Recognition of a strand edge on acetyl-CoA carboxylase by a minibinder

An exposed strand edge poses a mixed chemical problem. Its backbone offers hydrogen bonds in a fixed geometry, while the aromatic, aliphatic and charged side chains around it each give up water at a different cost. The site considered here lies on acetyl-CoA carboxylase from the Terrabacteria group, and its partner is an 84-residue minibinder.

Target sequence: MNSDIEIIKGRLTRLFKRRPKTRYWLMLTNDTYDQTYNLFFYSQRANERLQSVPLHKLAHYDLADLEKLLKALRQDIKLTIEFVGFTGERWPASQKLIQRKRVPLE

Starting binder: MLLRRESDNFVVIVRRRPDGSLQIKLMRRRDDVVLAMLFIPRSQALGRTITFVDEPDTQTVTIPIRSGSIEVVLFPEDALFERR

Modelled complex:
Amino acid sequence: MNSDIEIIKGRLTRLFKRRPKTRYWLMLTNDTYDQTYNLFFYSQRANERLQSVPLHKLAHYDLADLEKLLKALRQDIKLTIEFVGFTGERWPASQKLIQRKRVPLE
Amino acid sequence: MLLRRESDNFVVIVRRRPDGSLQIKLMRRRDDVVLAMLFIPRSQALGRTITFVDEPDTQTVTIPIRSGSIEVVLFPEDALFERR
Repeated sequence: MNSDIEIIKGRLTRLFKRRPKTRYWLMLTNDTYDQTYNLFFYSQRANERLQSVPLHKLAHYDLADLEKLLKALRQDIKLTIEFVGFTGERWPASQKLIQRKRVPLE
Repeated sequence: MLLRRESDNFVVIVRRRPDGSLQIKLMRRRDDVVLAMLFIPRSQALGRTITFVDEPDTQTVTIPIRSGSIEVVLFPEDALFERR
């Protein structure tokens, strides 16, 4: 958990530079086939292609650990996080649905 | 697994999820680092066709879908994090 948080914060600090007409967000994916959680930094400037930067593969594939990690991460990182691969799943502590859309529109 | 395609620099893995959508995982061939994951809703999928450019300084993935295409540019290698 601490190592994951430090890596993510450090990498975001190097990547996040505010540019005009550019949207930034994070994507957290659940690969149920390989049992991994992956975090990506996405950016898209108006009229340009989507850019993807892999930030980190989390050390643990455990939903409770993920919930705790995100709660801690949120104290410093305000970017929108889009969750994909979590259809029908709920956070263990809060019991709220993780993924509000069934499949992201692209 | 619906499809595995390899080039000199990339591996593309396509799987169908239980809800009918496609999961597309793009990995760097030399170390299997996941570079991107894309999810295509069932209503947009055109089968398993994946188009990408595999050149040393160009990393673009294009996936045709019913309403057009999804294009993703991966950052050059200096945008990826090296572990020490």

All structures and outcomes come from computing and comparing interfaces, and none is measured. Target residues are always identified as such, and all others belong to the binder. At the start, L35 in strand 4 and V73 in strand 7 hydrogen-bond to the target strand bearing L50 and S52, while M37 and F39 rest on the adjoining sheet. Each variant is built on and compared with the working design, the best so far, and its substitutions are carried forward only where stated.

1. R17L+P41I replaces a strand 2 arginine that hydrogen-bonds to the backbone of target G85 and a loop proline that lies against target V103. The predicted change in binding is a large decrease. The variant cannot be placed reliably, so its contacts are unknown. Leucine has no side-chain donor and isoleucine lacks proline's backbone restraint, and either loss could be responsible.

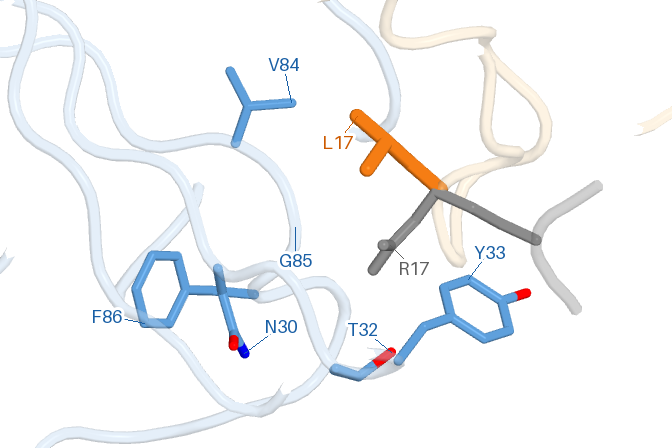
R17L is laid onto the earlier pose near target Y33 and G85, with the old side chain gray, the new one orange and target residues blue. In every panel, a dashed line is a polar contact in that particular model; the description keeps to bonds found in a majority of the models.

2. Q23M+F81I alters a strand 3 glutamine that hydrogen-bonds to target D31 and touches target Y33, and a strand 8 ring resting on target R11 and L15. The computed verdict is that the pair is inconsequential. M23 only grazes target D31, and I81 has no lasting contact. The binder shifts so that E71 pairs with the backbone of target L50 and S52, which may offset the losses.

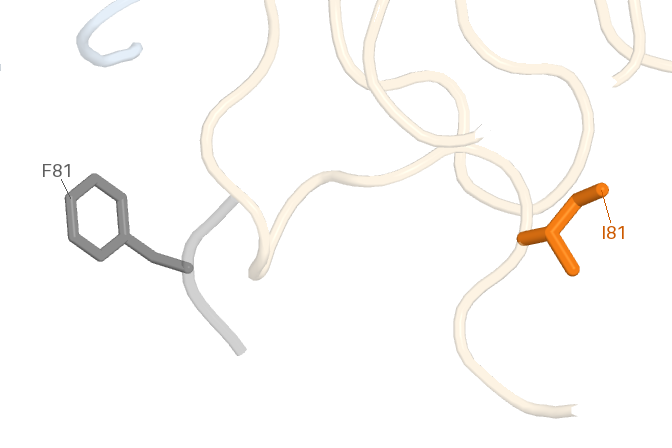
F81I is shown with the old binder laid onto the new pose.

3. K25H+L35D changes the strand 3 lysine that forms salt bridges with target D31 and D34, and the leucine with a backbone hydrogen bond to target S52. In the prediction, this mutant looks like a step backward. No dependable pose emerges. Histidine, shorter and mostly neutral, is probably a poor partner for the target's carboxylates, although its effect cannot be separated from that of D35.

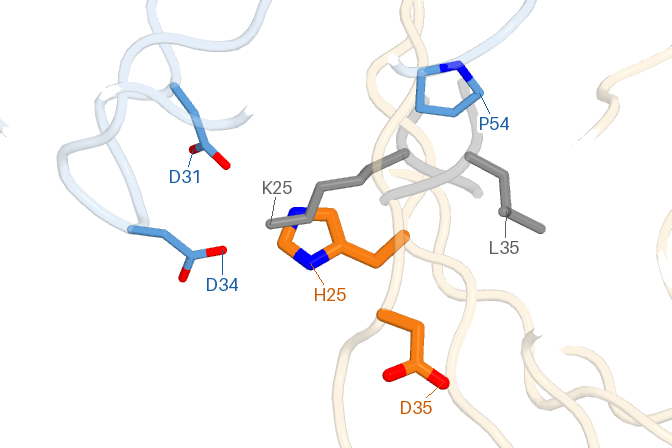
K25H+L35D is shown with target D31, D34 and P54.

4. F39Y+F75E modifies the strand 4 ring lying on target T29 and V84 and the strand 7 ring lying on target Q51 and V53. Binding is predicted to decrease. The geometry of the complex is uncertain, but both substitutions bring oxygen atoms to valine contacts, where shedding water may cost more than it returns.

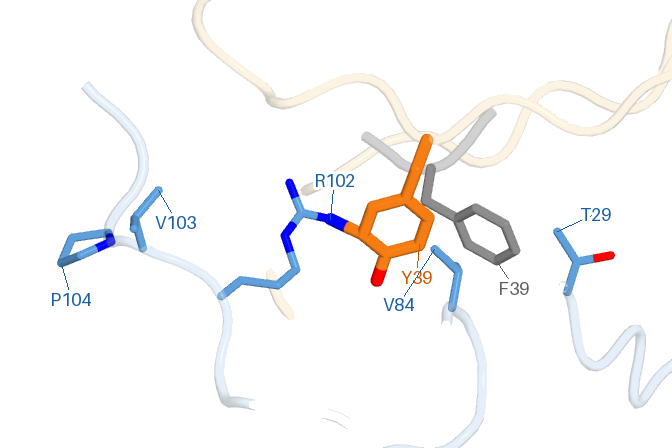
F39Y appears beside target T29, V84 and V103.

5. R17H+I65F exchanges the arginine bonded to target G85, along with a loop isoleucine that has no regular target partner. The variant is judged to make little difference to modelled binding. H17 packs against and hydrogen-bonds to target Y33, while F65 stays unengaged. In a shifted pose, target R49 loses its salt bridge to E71 and gains a hydrogen bond with S69, suggesting a roughly even trade.

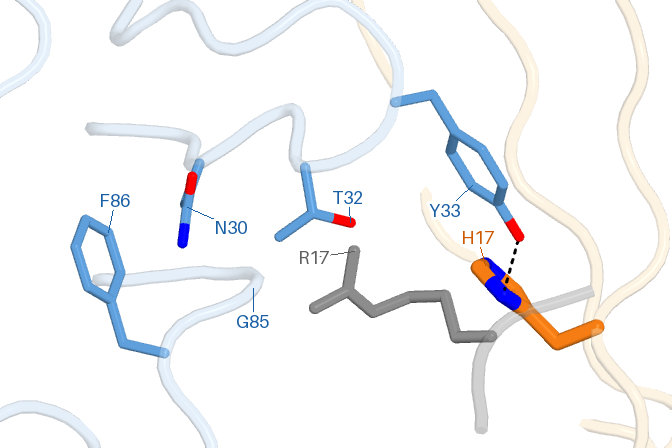
R17H is shown among target N30, Y33 and G85.

6. Q23T+F75L shortens the glutamine bonded to target D31 and removes the ring covering target Q51 and V53. The computed result looks like a setback. No trustworthy placement is found. Because Q23 is replaced without net cost in variant 2, suspicion falls on the smaller packing surface of L75, though threonine need not behave like methionine.

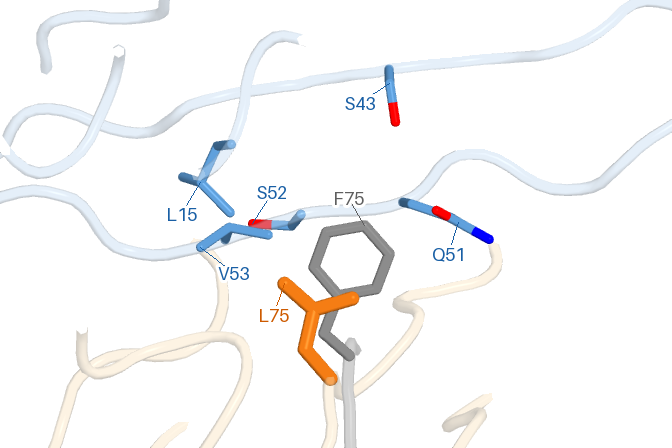
F75L is laid onto the earlier pose beside target Q51, S52 and V53.

7. L26F+F81T enlarges a strand 3 leucine with no persistent target contact and replaces the ring on target R11 and L15. Predicted binding increases, and this variant becomes the working design. Neither new residue steadily touches the target. Elsewhere, R17 gains a hydrogen bond to the backbone of target N30, E55 forms a salt bridge with target R49, and T60 packs against that same arginine. The benefit appears indirect and cannot be assigned to either substitution.

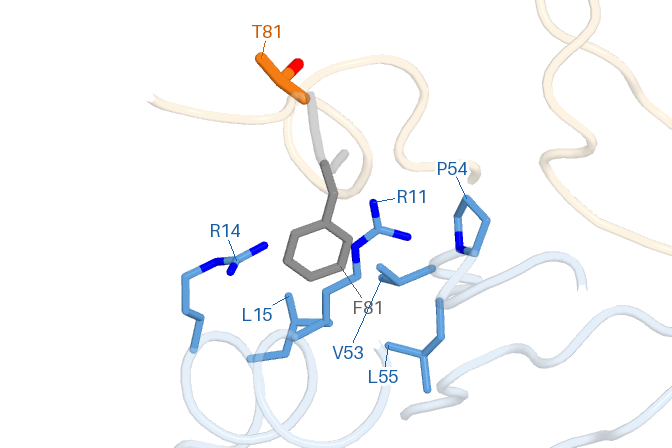
F81T is shown with target R11, L15 and P54.

8. F39Y+R42E adds a hydroxyl to the ring now seated among target T29, V84, G85 and V103, and reverses the charge of a loop arginine that brushes target E106. The computed verdict is strongly detrimental. Y39 hydrogen-bonds to the backbone of target N30 but retains packing only with target V84, and E42 is unengaged. R17 loses its bonds to target N30 and G85, so the hydroxyl may compete with it for this stretch of backbone.

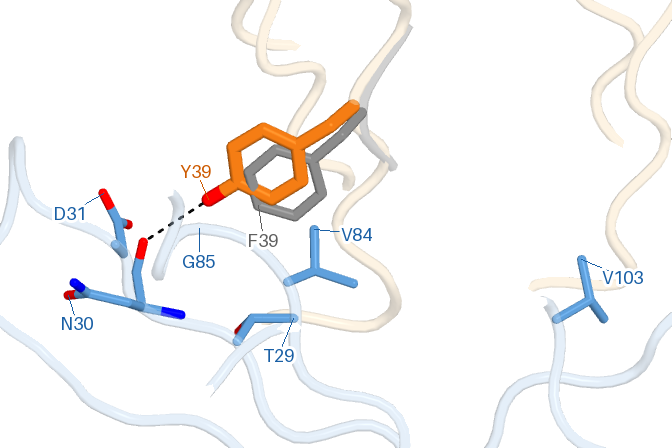
F39Y is shown among target T29, N30, V84 and G85.

9. L35Y+E55D enlarges the leucine bonded to target S52 and shortens the loop glutamate paired with target R49. As modelled, the mutant looks like a step backward. Y35 preserves the backbone bond, but D55 makes no salt bridge, and packing on target L50 and V103 is lost elsewhere. Aspartate keeps the charge yet plausibly lacks the reach, and the bulkier tyrosine may also contribute.

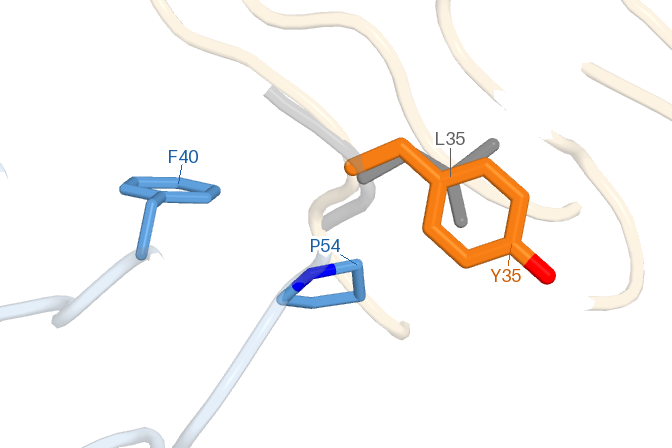
L35Y appears beside target F40 and P54.

10. V34Q+A36E places polar groups at a loop valine resting on target F40 and a strand 4 alanine in light contact with target F40 and S52. The expected change in binding is a decrease. Q34 still meets the ring and E36 hydrogen-bonds to target Y42 and S52, but M37 loses its packing on target F40. The new bonds probably fail to repay the cost of bringing a charge onto this aromatic surface.

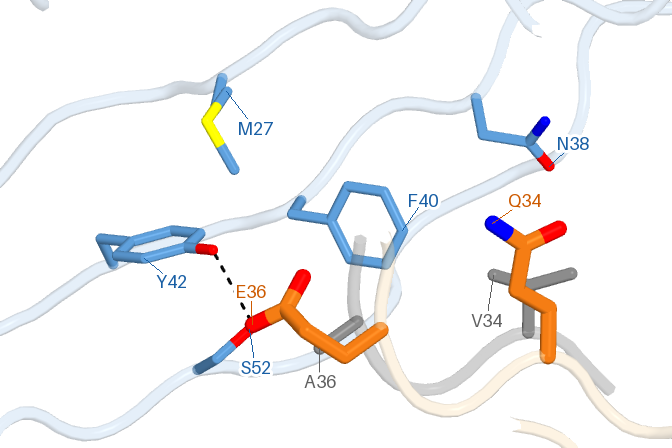
V34Q+A36E is shown with target N38, F40, Y42 and S52.

11. F39Y+F75Y adds hydroxyls to the ring seated around target V84 and the ring on target Q51 and V53. The prediction rates the pair detrimental. Y75 keeps its packing and hydrogen-bonds to target Q51, whereas Y39 holds only target V84. R17 again lets go of target N30 and G85, a repetition of variant 8 that points toward Y39 without isolating it.

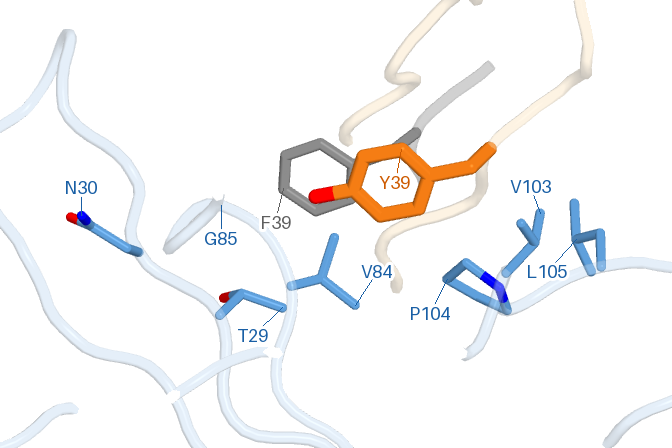
F39Y is shown near target N30, V84, G85 and V103.

12. V73T+L74F alters neighbors in strand 7. V73 packs against target R49 and Q51 and pairs with the backbone of target L50 and S52, while L74 skims target S52. The mutant appears to lose ground in the calculation. T73 retains the pairing without the packing, and F74 adds no firmer contact. Valine and threonine are similar in shape, so the loss may reflect trading a methyl for a hydroxyl.

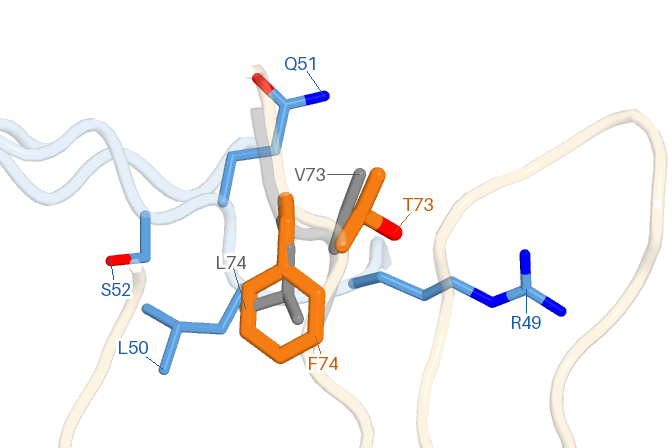
V73T+L74F is shown along target R49, L50, Q51 and S52.

13. V34N+S43K replaces the valine on target F40 and a loop serine at the margin of target E106. Computed binding decreases. N34 remains against the ring, K43 forms no lasting ion pair, and E55 and T60 release target R49. As in variant 10, an amide may suit the aromatic surface less well than valine, though the local contacts do not explain the more distant losses.

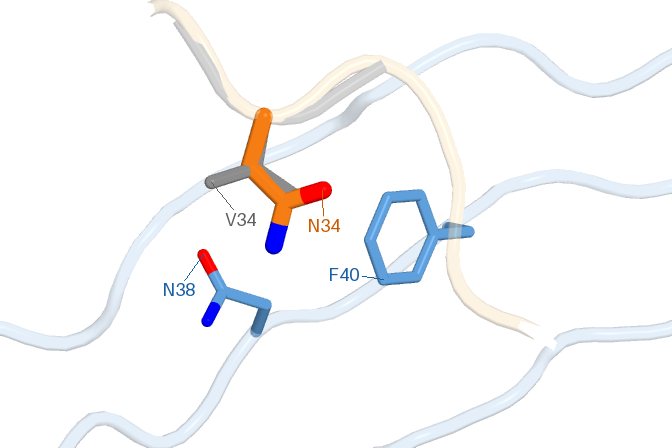
V34N appears beside target N38 and F40.

14. L74Q+L80F changes the leucine skimming target S52 and a strand 8 leucine packed against target R11 and P54. The modelled verdict is unfavorable. Q74 has no regular partner, F80 keeps only target P54, and the salt bridge from E55 to target R49 disappears. A flat ring may fit this space less well than a branched chain.

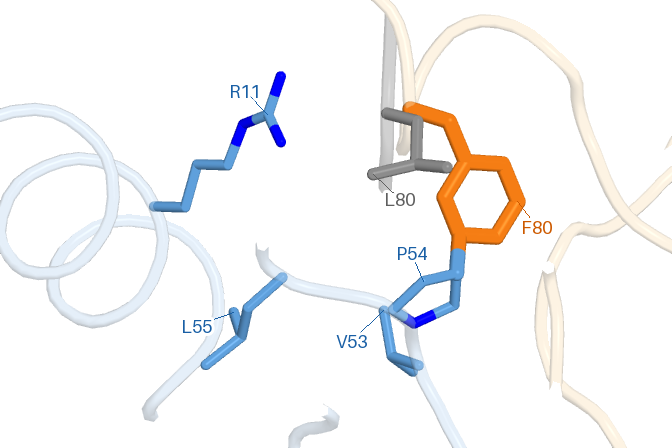
L80F is shown with target R11, V53, P54 and L55.

15. I40V+I70T trims isoleucines in strands 4 and 7 that lightly touch target V103 and L105, respectively. In the prediction, this looks like a step backward. Both contacts fade, as does the packing of V72 on target L50. Marginal contacts may add up, or these side chains may support the binder's own sheet.

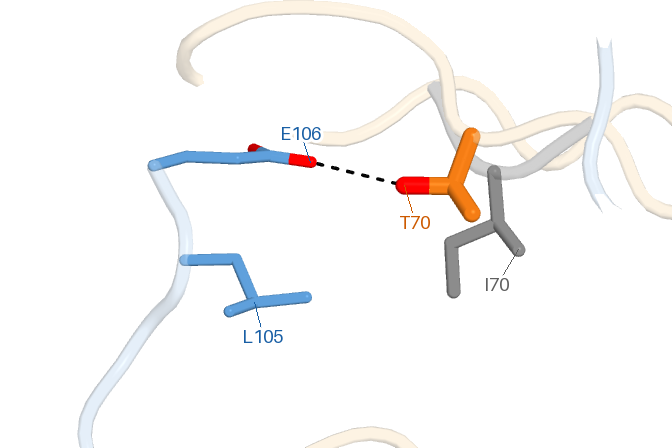
I70T appears beside target L105 and E106.

16. L35R+F75Y changes residues that both make backbone hydrogen bonds to target S52, with F75 also covering target Q51 and V53. Predicted binding falls sharply. R35 loses its bond and only brushes the surface, while Y75 keeps its bond but no longer packs against target Q51. The loss at position 35 suggests that a side chain can unsettle its own backbone contact, though Y75 may share the blame.

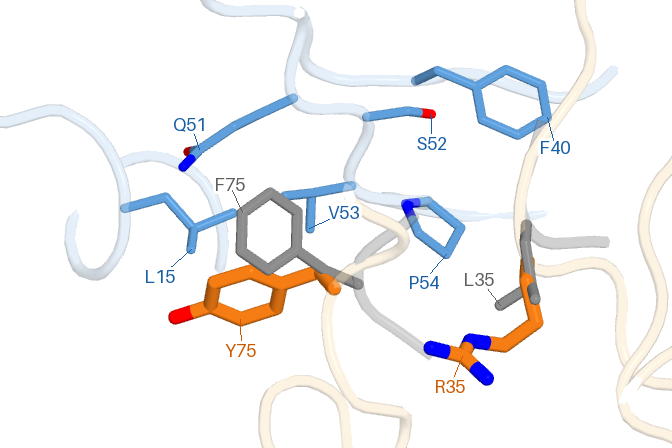
L35R+F75Y is shown with target F40, Q51, S52, V53 and P54.

17. D78R+T81I replaces strand 8 residues that have no sustained contact with the target. The computed verdict is strongly beneficial, and the variant becomes the working design. The binder shifts, with I81 and A79 pairing with the backbone of target L50 and S52, respectively. R78 hydrogen-bonds to and lies along target Q51, I81 packs against target L50, and L80 meets target R49 as E55 and T60 leave it. Strand 8 probably complements this edge better than strand 7 does. I81 brings no such pairing in variant 2, so it may depend on R78 or other differences in context.

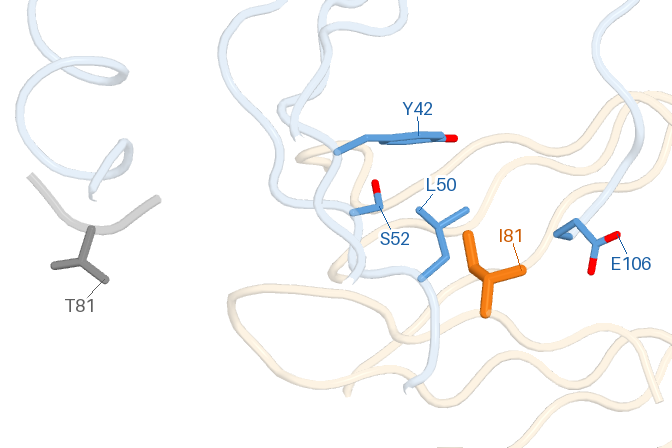
T81I is shown near target Y42, L50 and S52, with the old binder laid onto the new pose.

18. L35E+A36L changes the leucine that bonds to target S52 and now covers target P54, and the alanine grazing target F40 and S52. As modelled, the mutant looks like a wash and is not retained. E35 keeps the backbone bond but loses the packing, while L36 gains contact with target Y42. One nonpolar contact plausibly compensates for the other.

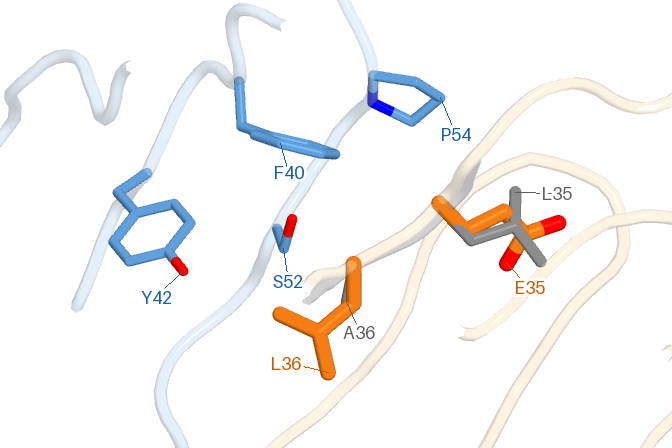
L35E+A36L is shown with target F40, Y42, S52 and P54.

The best design overall is variant 17, which differs from the start by L26F+D78R+F81I. It is predicted to bind far better than the start, with a confidently modelled interface.

Final binder: MLLRRESDNFVVIVRRRPDGSLQIKFMRRRDDVVLAMLFIPRSQALGRTITFVDEPDTQTVTIPIRSGSIEVVLFPERALIERR

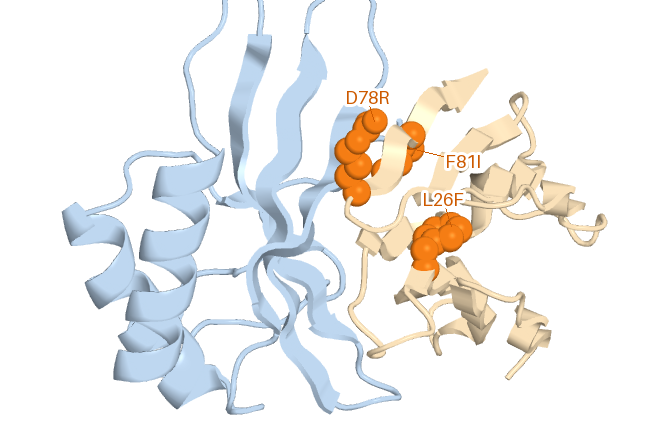
The whole final complex shows the target in pale blue and the binder in pale orange, with side chains that differ from the start as orange spheres.

The predictions favor a binder that pairs a strand with the backbone of target L50 and S52 and covers the flanking side chains. In the best design, A79 and I81 supply the pairing, the long polar R78 engages target Q51, and the aliphatic L80 and I81 cover target R49 and L50. L35 adds a backbone bond to target S52. Nearby, nonpolar V34, M37 and F39 suit the target surface formed by F40, T29 and V84. The polar rim appears to want a cation at position 25 for target D31 and D34, and a hydrogen-bond donor at position 17.

The predictions disfavor variants with tyrosine at 39, amides at 34, arginine at 35 or shortened side chains at 40 and 70, as well as replacement of F75 while strand 7 holds the edge. Because all substitutions come in pairs, these preferences remain inferences. Their common theme is to avoid gaining a side-chain hydrogen bond at the expense of existing nonpolar packing.